User: The target is a site-specific integrase from Burkholderiales: MTINRHSKSVTPIHKSYARQMANLWSSCGESKTKHAKTLTKQDIELVLTYIEPRQHAPRNRALLMITYYSGMRVGEVAGLRYKDIVDVDRNIRAEILLLPEITNGAAERTVFISEKLRLELTHYLNVTEFRDPHDKFFYTQKKNSEGFTPNTLAQHFHYLYRRSGVVGATGHSGRRSFIKNLASKGVSVHVLADLAGHKSVATTRQYINKKEDVQRQAVELI

The starting nanobody, numbered sequentially like the target, is: EVQLVESGGGLVQPGGSLRLSCAASGFTISEYSVSWVRQAPGKGLEWIGRISILGVTFYNPSLKSLVTISRDNSKNTLYLQMNSLRAEDTATYYCATSDFPFTYYPAYDYWGQGTTVTVSS

Co-folded model of the target and the binder:
């Protein structure tokens, strides 16, 4: 029986990487994110083409964009409250702290809101009525009730992607795309691990495509 | 260098029609969502509409019946057809785009210089 000798190679870094990957596969739903379809520019345009002429377009757009631009998990998005993302002056925060009650008991982390994402969230905020700081930020059809649960939001993403013709996309696809896009822009694996809330860089490396062309181009810069 | 250059503005009478052009250089216009935005004197920016990379047009609902956006990929040019013009359509008209292809908010990375339309008798 032949074993895979490449996985047993050979520096201490490679051994630590393999152990860390095994440990992380068993937690937090990250295996589903790792296998999710990455959203291309065309895929996002297909989803927006479906969303924009229909009811709840600002909400559905904001849901897509928050996963794509911040990498938040579906369950974290479902748990997000007005007070978590909107400040006392009614502005979208530049950073939000995800406490363990939102991360489902995982470590807390800071999510950074880029200018493009802030504008998307601000549009949604401006067309949505909130009466209590503890209201869910993303409403359902029963306005100002409980909002989405993690399961109903996951089903909602499945519905949006299926109806848009984006085969293979799931509620994990936005986060997958966030990690992959930053990696393709040269963000270090350690920064990516922090942004994604990975305890180990091994988890983050699973998202990174081989970068031989990027490496070749990089040496031409000096 | 990425450039957008608007043209075709001018004086037009109420009820008239006008077609504006936006010539793109330094990038392929069909690979981006490109928007028309206008600014009336003393007012803020108003989004008119966009054409997506799929060729689908989206419009500000308040302007939808008055305008048509089209694109000629062989000329790398975007068009805005305006009909039944009124005095309140007097504005500087810009085309704009961003690295993110889908923005319909005025947070664009690249803007043209604008072309002025005046609707007056």
């Amino acid at each position: 029986m032949t074993i895979n000798r490449h996985s047993k190679s050979v520096t201490p870094i490679h051994k630590s990487y393999a152990r860390q990957m095994a440990n992380l596969w068993s937690s937090c739903g990250e295996s589903k994110t790792k296998h999710a379809k990455t959203l291309t520019k065309q895929d996002i345009e297909l989803v927006l083409t479906y969303i924009e002429p229909r009811q709840h377009a600002p909400r559905n757009r904001a849901l897509l964009m928050i996963t794509y631009y911040s990498g938040m998990r579906v369950g974290e998005v479902a748990g997000l409250r007005y007070k978590d993302i909107v400040d006392v002056d009614r502005n979208i925060r530049a950073e939000i702290l995800l406490l363990p009650e939102i991360t489902n008991g995982a470590a807390e982390r800071t999510v950074f809101i880029s200018e493009k994402l802030r504008l998307e969230l601000t549009h949604y905020l401006n067309v949505t009525e909130f009466r209590d700081p503890h209201d869910k930020f993303f409403y359902t059809q029963k306005k100002n009730s409980e909002g989405f649960t993690p399961n109903t939001l996951a089903q909602h993403f499945h519905y949006l992607y299926r109806r848009s013709g984006v085969v293979g996309a799931t509620g994990h696809s936005g986060r997958r795309s966030f990690i992959k896009n930053l990696a393709s822009k040269g963000v270090s694996v350690h920064v990516l691990a922090d942004l994604a809330g990975h305890k180990s860089v091994a988890t983050t490396r699973q998202y990174i495509n081989k970068k031989e062309d990027v490496q070749r181009q990089a040496v031409e810069l000096i | 260098e990425v450039q957008l250059v608007e043209s075709g503005g001018g004086l037009v009478q109420p009820g008239g029609s006008l077609r504006l052009s936006c010539a793109a250089s330094g990038f392929t216009i069909s690979e981006y969502s490109v928007s028309w935005v206008r600014q009336a004197p003393g007012k803020g920016l108003e989004w008119i509409g966009r054409i997506s990379i799929l060729g689908v047009t989206f419009y500000n609902p308040s302007l939808k019946s008055l305008v048509t956006i089209s694109r000629d990929n062989s000329k790398n040019t975007l068009y805005l057809q305006m009909n039944s013009l009124r005095a309140e359509d007097t504005a500087t008209y810009y085309c704009a785009t961003s690295d993110f292809p889908f923005t319909y908010y005025p947070a664009y990375d690249y803007w043209g210089q604008g072309t002025t339309v005046t609707v007056s008798s």

All structures and binding effects here come from computation, not experiment. What does F58L do?

Reply: Computed binding goes down with F58L. Phe58, in the binder's CDR2, rests against the target's Thr49 and Glu52. The leucine design has no reliable pose, so its contacts cannot explain the drop.

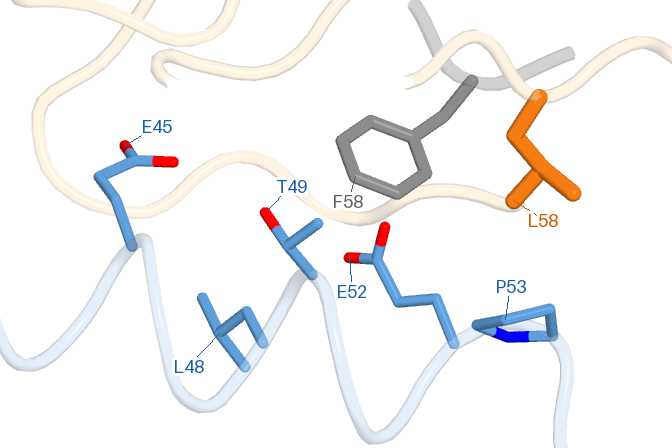
F58L near target Thr49 and Glu52, with the old side chain gray, the new one orange and target residues blue. Each close-up shows one of several predicted models, with close polar atoms joined by dashes; a bond that most other predictions lack is treated as absent in the text.

User: What about S52T, also in CDR2?

Reply: It ranks about the same, and the start remains the working design. Ser52 grazes the target's Glu45, whereas threonine grazes Thr49. The pose shifts, trading some contacts for others: binder Tyr32 reaches target Lys41, for example, while binder Arg50 loses its salt bridge to Glu45.

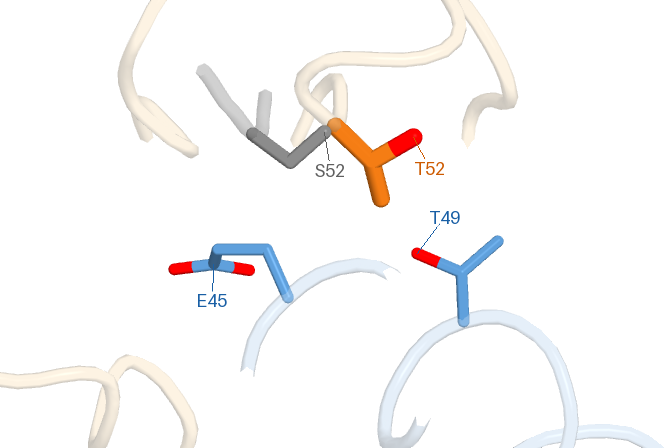
S52T with target Glu45 and Thr49.

User: How does Y104D fare in CDR3?

Reply: Predicted binding is weaker. Tyr104 lies against the target's Arg61 and His123, and with aspartate the binder cannot be placed with confidence. A short, charged side chain probably cannot replace the ring's broad surface, even with an arginine nearby.

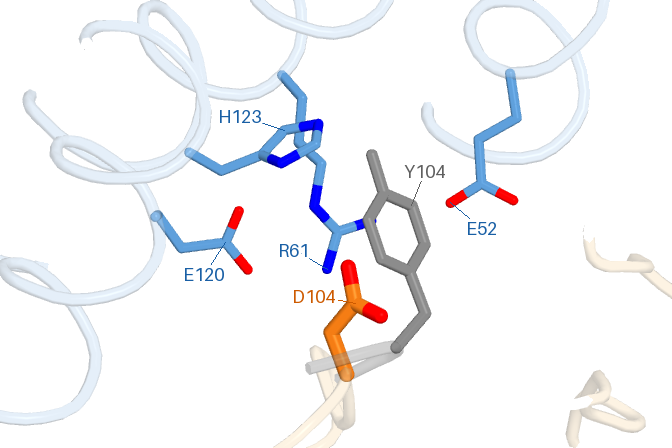
Y104D laid onto the earlier pose, near target Arg61 and His123.

User: And F100R?

Reply: This design ranks worse. Phe100 of CDR3 nestles among the target's Ile44, Met65, Tyr68 and Tyr69. Arginine yields no dependable pose, plausibly because burying a charge in that largely nonpolar patch is costly.

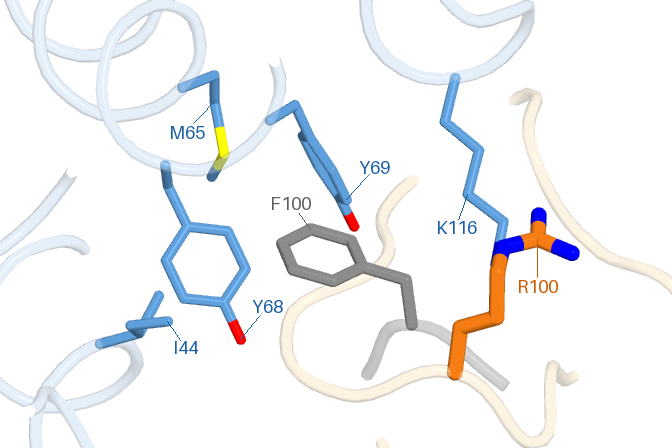
F100R laid onto the earlier pose, among target Ile44, Met65, Tyr68 and Tyr69.

User: What happens with L54F in CDR2?

Reply: Computed binding is essentially unchanged, so Leu54 stays. Both side chains touch the target's Glu45 and Leu46. Elsewhere, binder Phe58 gains target Pro53, while binder Phe100 and Tyr105 let go of Met65 and His123, respectively. The larger hydrophobic group seems tolerated without adding anything.

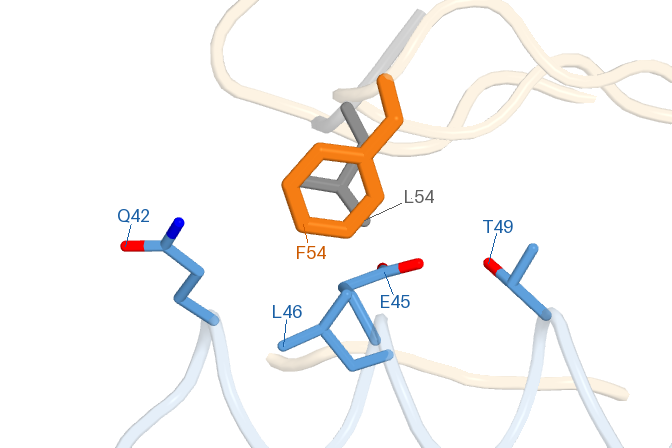
L54F beside target Glu45 and Leu46.

User: What does F58Q give?

Reply: Weaker predicted binding. As with leucine, no trustworthy pose emerges. Losing the ring's contact with target Thr49 and Glu52 may matter, but there are no new contacts to compare.

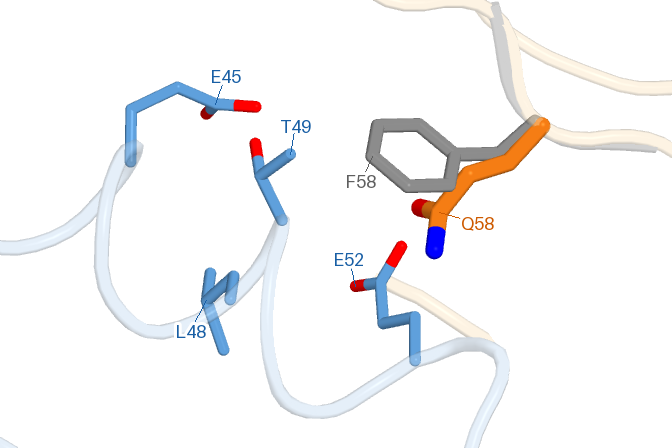
F58Q laid onto the earlier pose, near target Thr49 and Glu52.

User: How about S52N?

Reply: Computed binding goes up, and S52N enters the working design. Where serine only brushes the target's Glu45, asparagine settles against it and hydrogen-bonds to Thr49. The amide reaches farther than the hydroxyl of serine or threonine, which may explain a gain despite the loss of binder Arg50's salt bridge to Glu45.

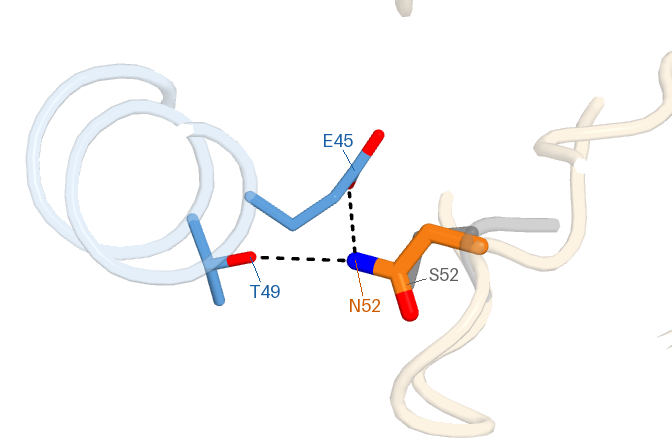
S52N with target Glu45 and Thr49.

User: And F58G on that design?

Reply: The ranking holds about level, and Phe58 is kept. Glycine gives up the ring's contact with target Thr49 and scarcely reaches Glu52. Meanwhile, binder Pro101 meets target Lys41, and binder Phe102 leaves Lys116 for Ile44 and a backbone hydrogen bond to Arg61. These CDR3 changes may compensate, or Asn52 may make the ring dispensable. The leucine and glutamine designs lack Asn52, so the comparison cannot settle this.

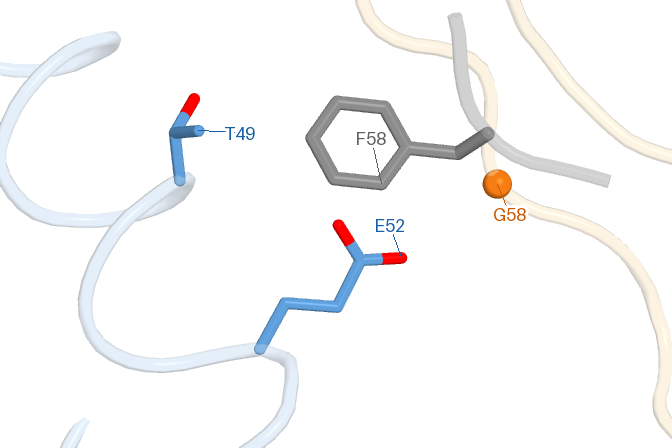
F58G with target Thr49 and Glu52.

User: What is the effect of I53R in CDR2?

Reply: It ranks worse than the working design. Ile53 spans the target's Lys41, Gln42 and Glu45, and arginine exchanges that fit for a salt bridge to Glu45. The pose moves, and the backbone hydrogen bond between binder Glu31 and Lys41 disappears. The charge pair apparently does not repay those losses.

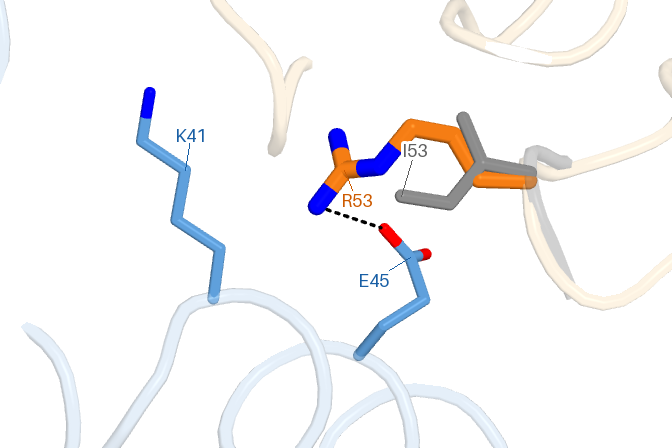
I53R near target Lys41 and Glu45, with the old binder laid onto the new pose.

User: What about P101G in CDR3?

Reply: Predicted binding is stronger, so this swap joins S52N in the working design. Proline leans on the target's Glu45 and Leu48, whereas glycine makes a backbone hydrogen bond to Arg61. Binder Asp99 gains a salt bridge to target Lys41, and binder Phe100 picks up Lys41 and Leu48 while releasing Tyr69. Binder Phe102 parts from Lys116. Glycine's flexibility probably lets the loop settle in a way that proline's ring prevents.

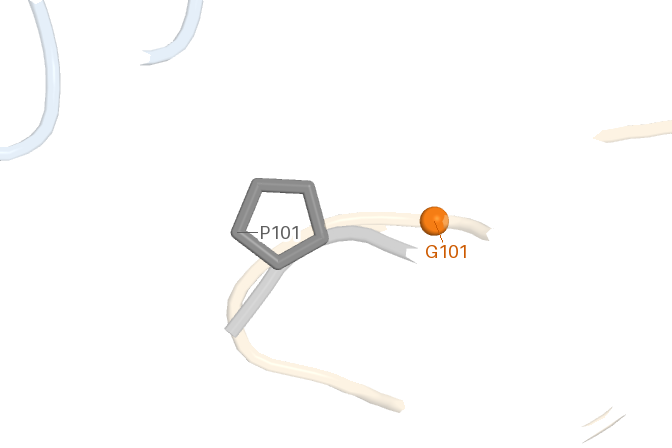
P101G, with the old binder laid onto the new pose.

User: How does L54R compare?

Reply: Computed binding goes down sharply. In the working design, Leu54 covers the target's Gln42, Glu45 and Leu46, while the arginine design has no reliable placement. Since phenylalanine is tolerated here, this spot likely calls for a nonpolar side chain, despite the neighboring glutamate.

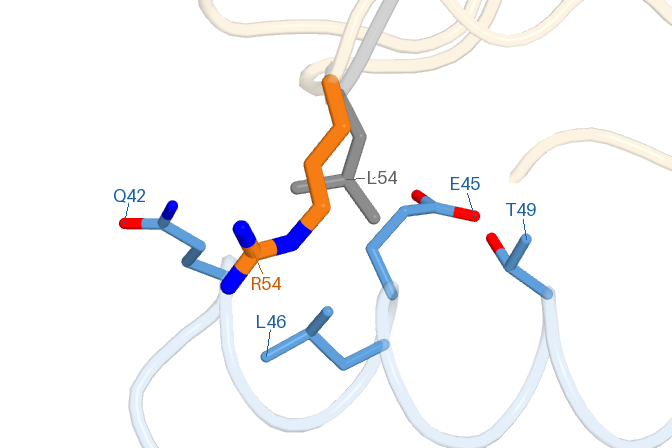
L54R laid onto the earlier pose, near target Gln42, Glu45 and Leu46.

User: And I53K?

Reply: That swap ranks worse. Lysine stays against the target's Glu45 and forms a salt bridge with it, but lacks isoleucine's contacts with Lys41 and Gln42. Binder Glu31 again loses its backbone hydrogen bond to Lys41. Both positive replacements suggest that a branched, nonpolar shape matters more here than matching charge.

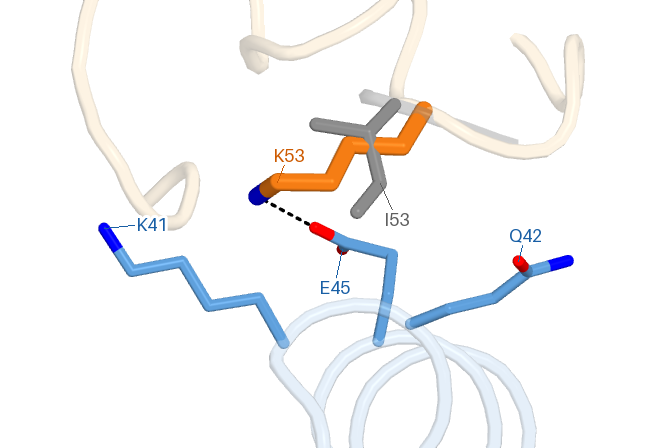
I53K with target Lys41, Gln42 and Glu45.

User: What does G101W do?

Reply: It makes predicted binding weaker. Tryptophan touches the target's Lys41, Ile44, Glu45 and Leu48, but glycine's backbone bond to Arg61 is gone and the pose changes. Binder Asp99 loses its salt bridge to Lys41, and binder Phe100 moves from target Lys41 and Ile44 to Lys116. The bulky ring seems to gain its contacts by displacing its neighbors.

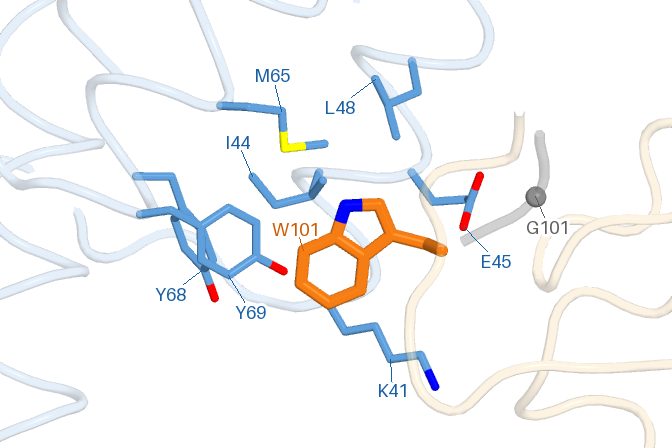
G101W near target Lys41, Ile44, Glu45 and Leu48, with the old binder laid onto the new pose.

User: How does F102Y fare in the same loop?

Reply: It ranks better and is carried into the working design. Tyrosine keeps phenylalanine's contacts with the target's Arg61 and Glu120, adds His123, and hydrogen-bonds to both the side chain and backbone of Glu120. Binder Tyr104 also reaches target Leu119, though binder Thr103 loses a hydrogen bond to Glu52. The added hydroxyl likely anchors a ring that already fits.

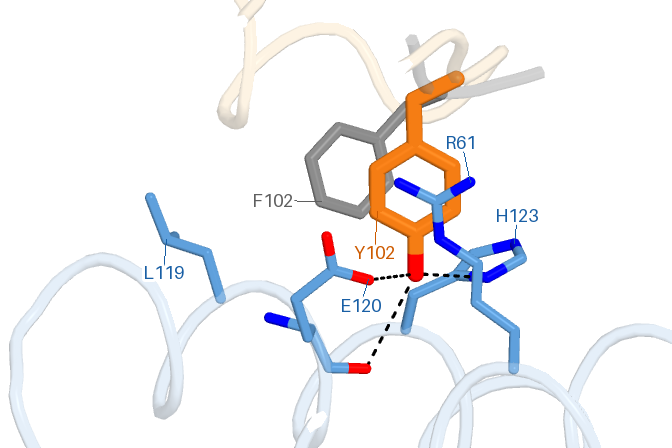
F102Y with target Arg61, Leu119, Glu120 and His123.

User: Which design is best overall?

Reply: The one combining S52N, P101G and F102Y ranks far better than the start, and its interface is predicted with confidence: EVQLVESGGGLVQPGGSLRLSCAASGFTISEYSVSWVRQAPGKGLEWIGRINILGVTFYNPSLKSLVTISRDNSKNTLYLQMNSLRAEDTATYYCATSDFGYTYYPAYDYWGQGTTVTVSS

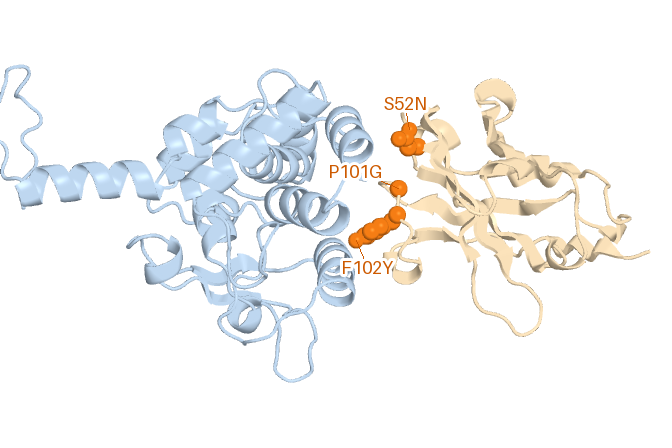
The whole final complex, with the target pale blue, the binder pale orange and side chains that differ from the start as orange spheres.

User: What does this target want from a binder?

Reply: The predictions favor nonpolar contact with its helices, supported by well-placed hydrogen bonds. In CDR2, that means Asn52 bonding to target Thr49, isoleucine at 53, and leucine or phenylalanine at 54. Binder Val56 and Phe58 also rest on Thr49, although glycine is tolerated at 58 alongside Asn52.

In CDR3, they favor Phe100 against the target's Ile44, Leu48 and Met65, a flexible Gly101 bonding to Arg61, Tyr102 with its hydroxyl at Glu120, and the Tyr104 ring against Leu119 and His123. In the best design, binder Arg50 and Asp99 add salt bridges to target Glu52 and Lys116, respectively, and binder Glu31 keeps its backbone bond with Lys41.

They disfavor positive charge at binder positions 53, 54 and 100, aspartate at 104, leucine or glutamine at 58, and a rigid or bulky residue at 101.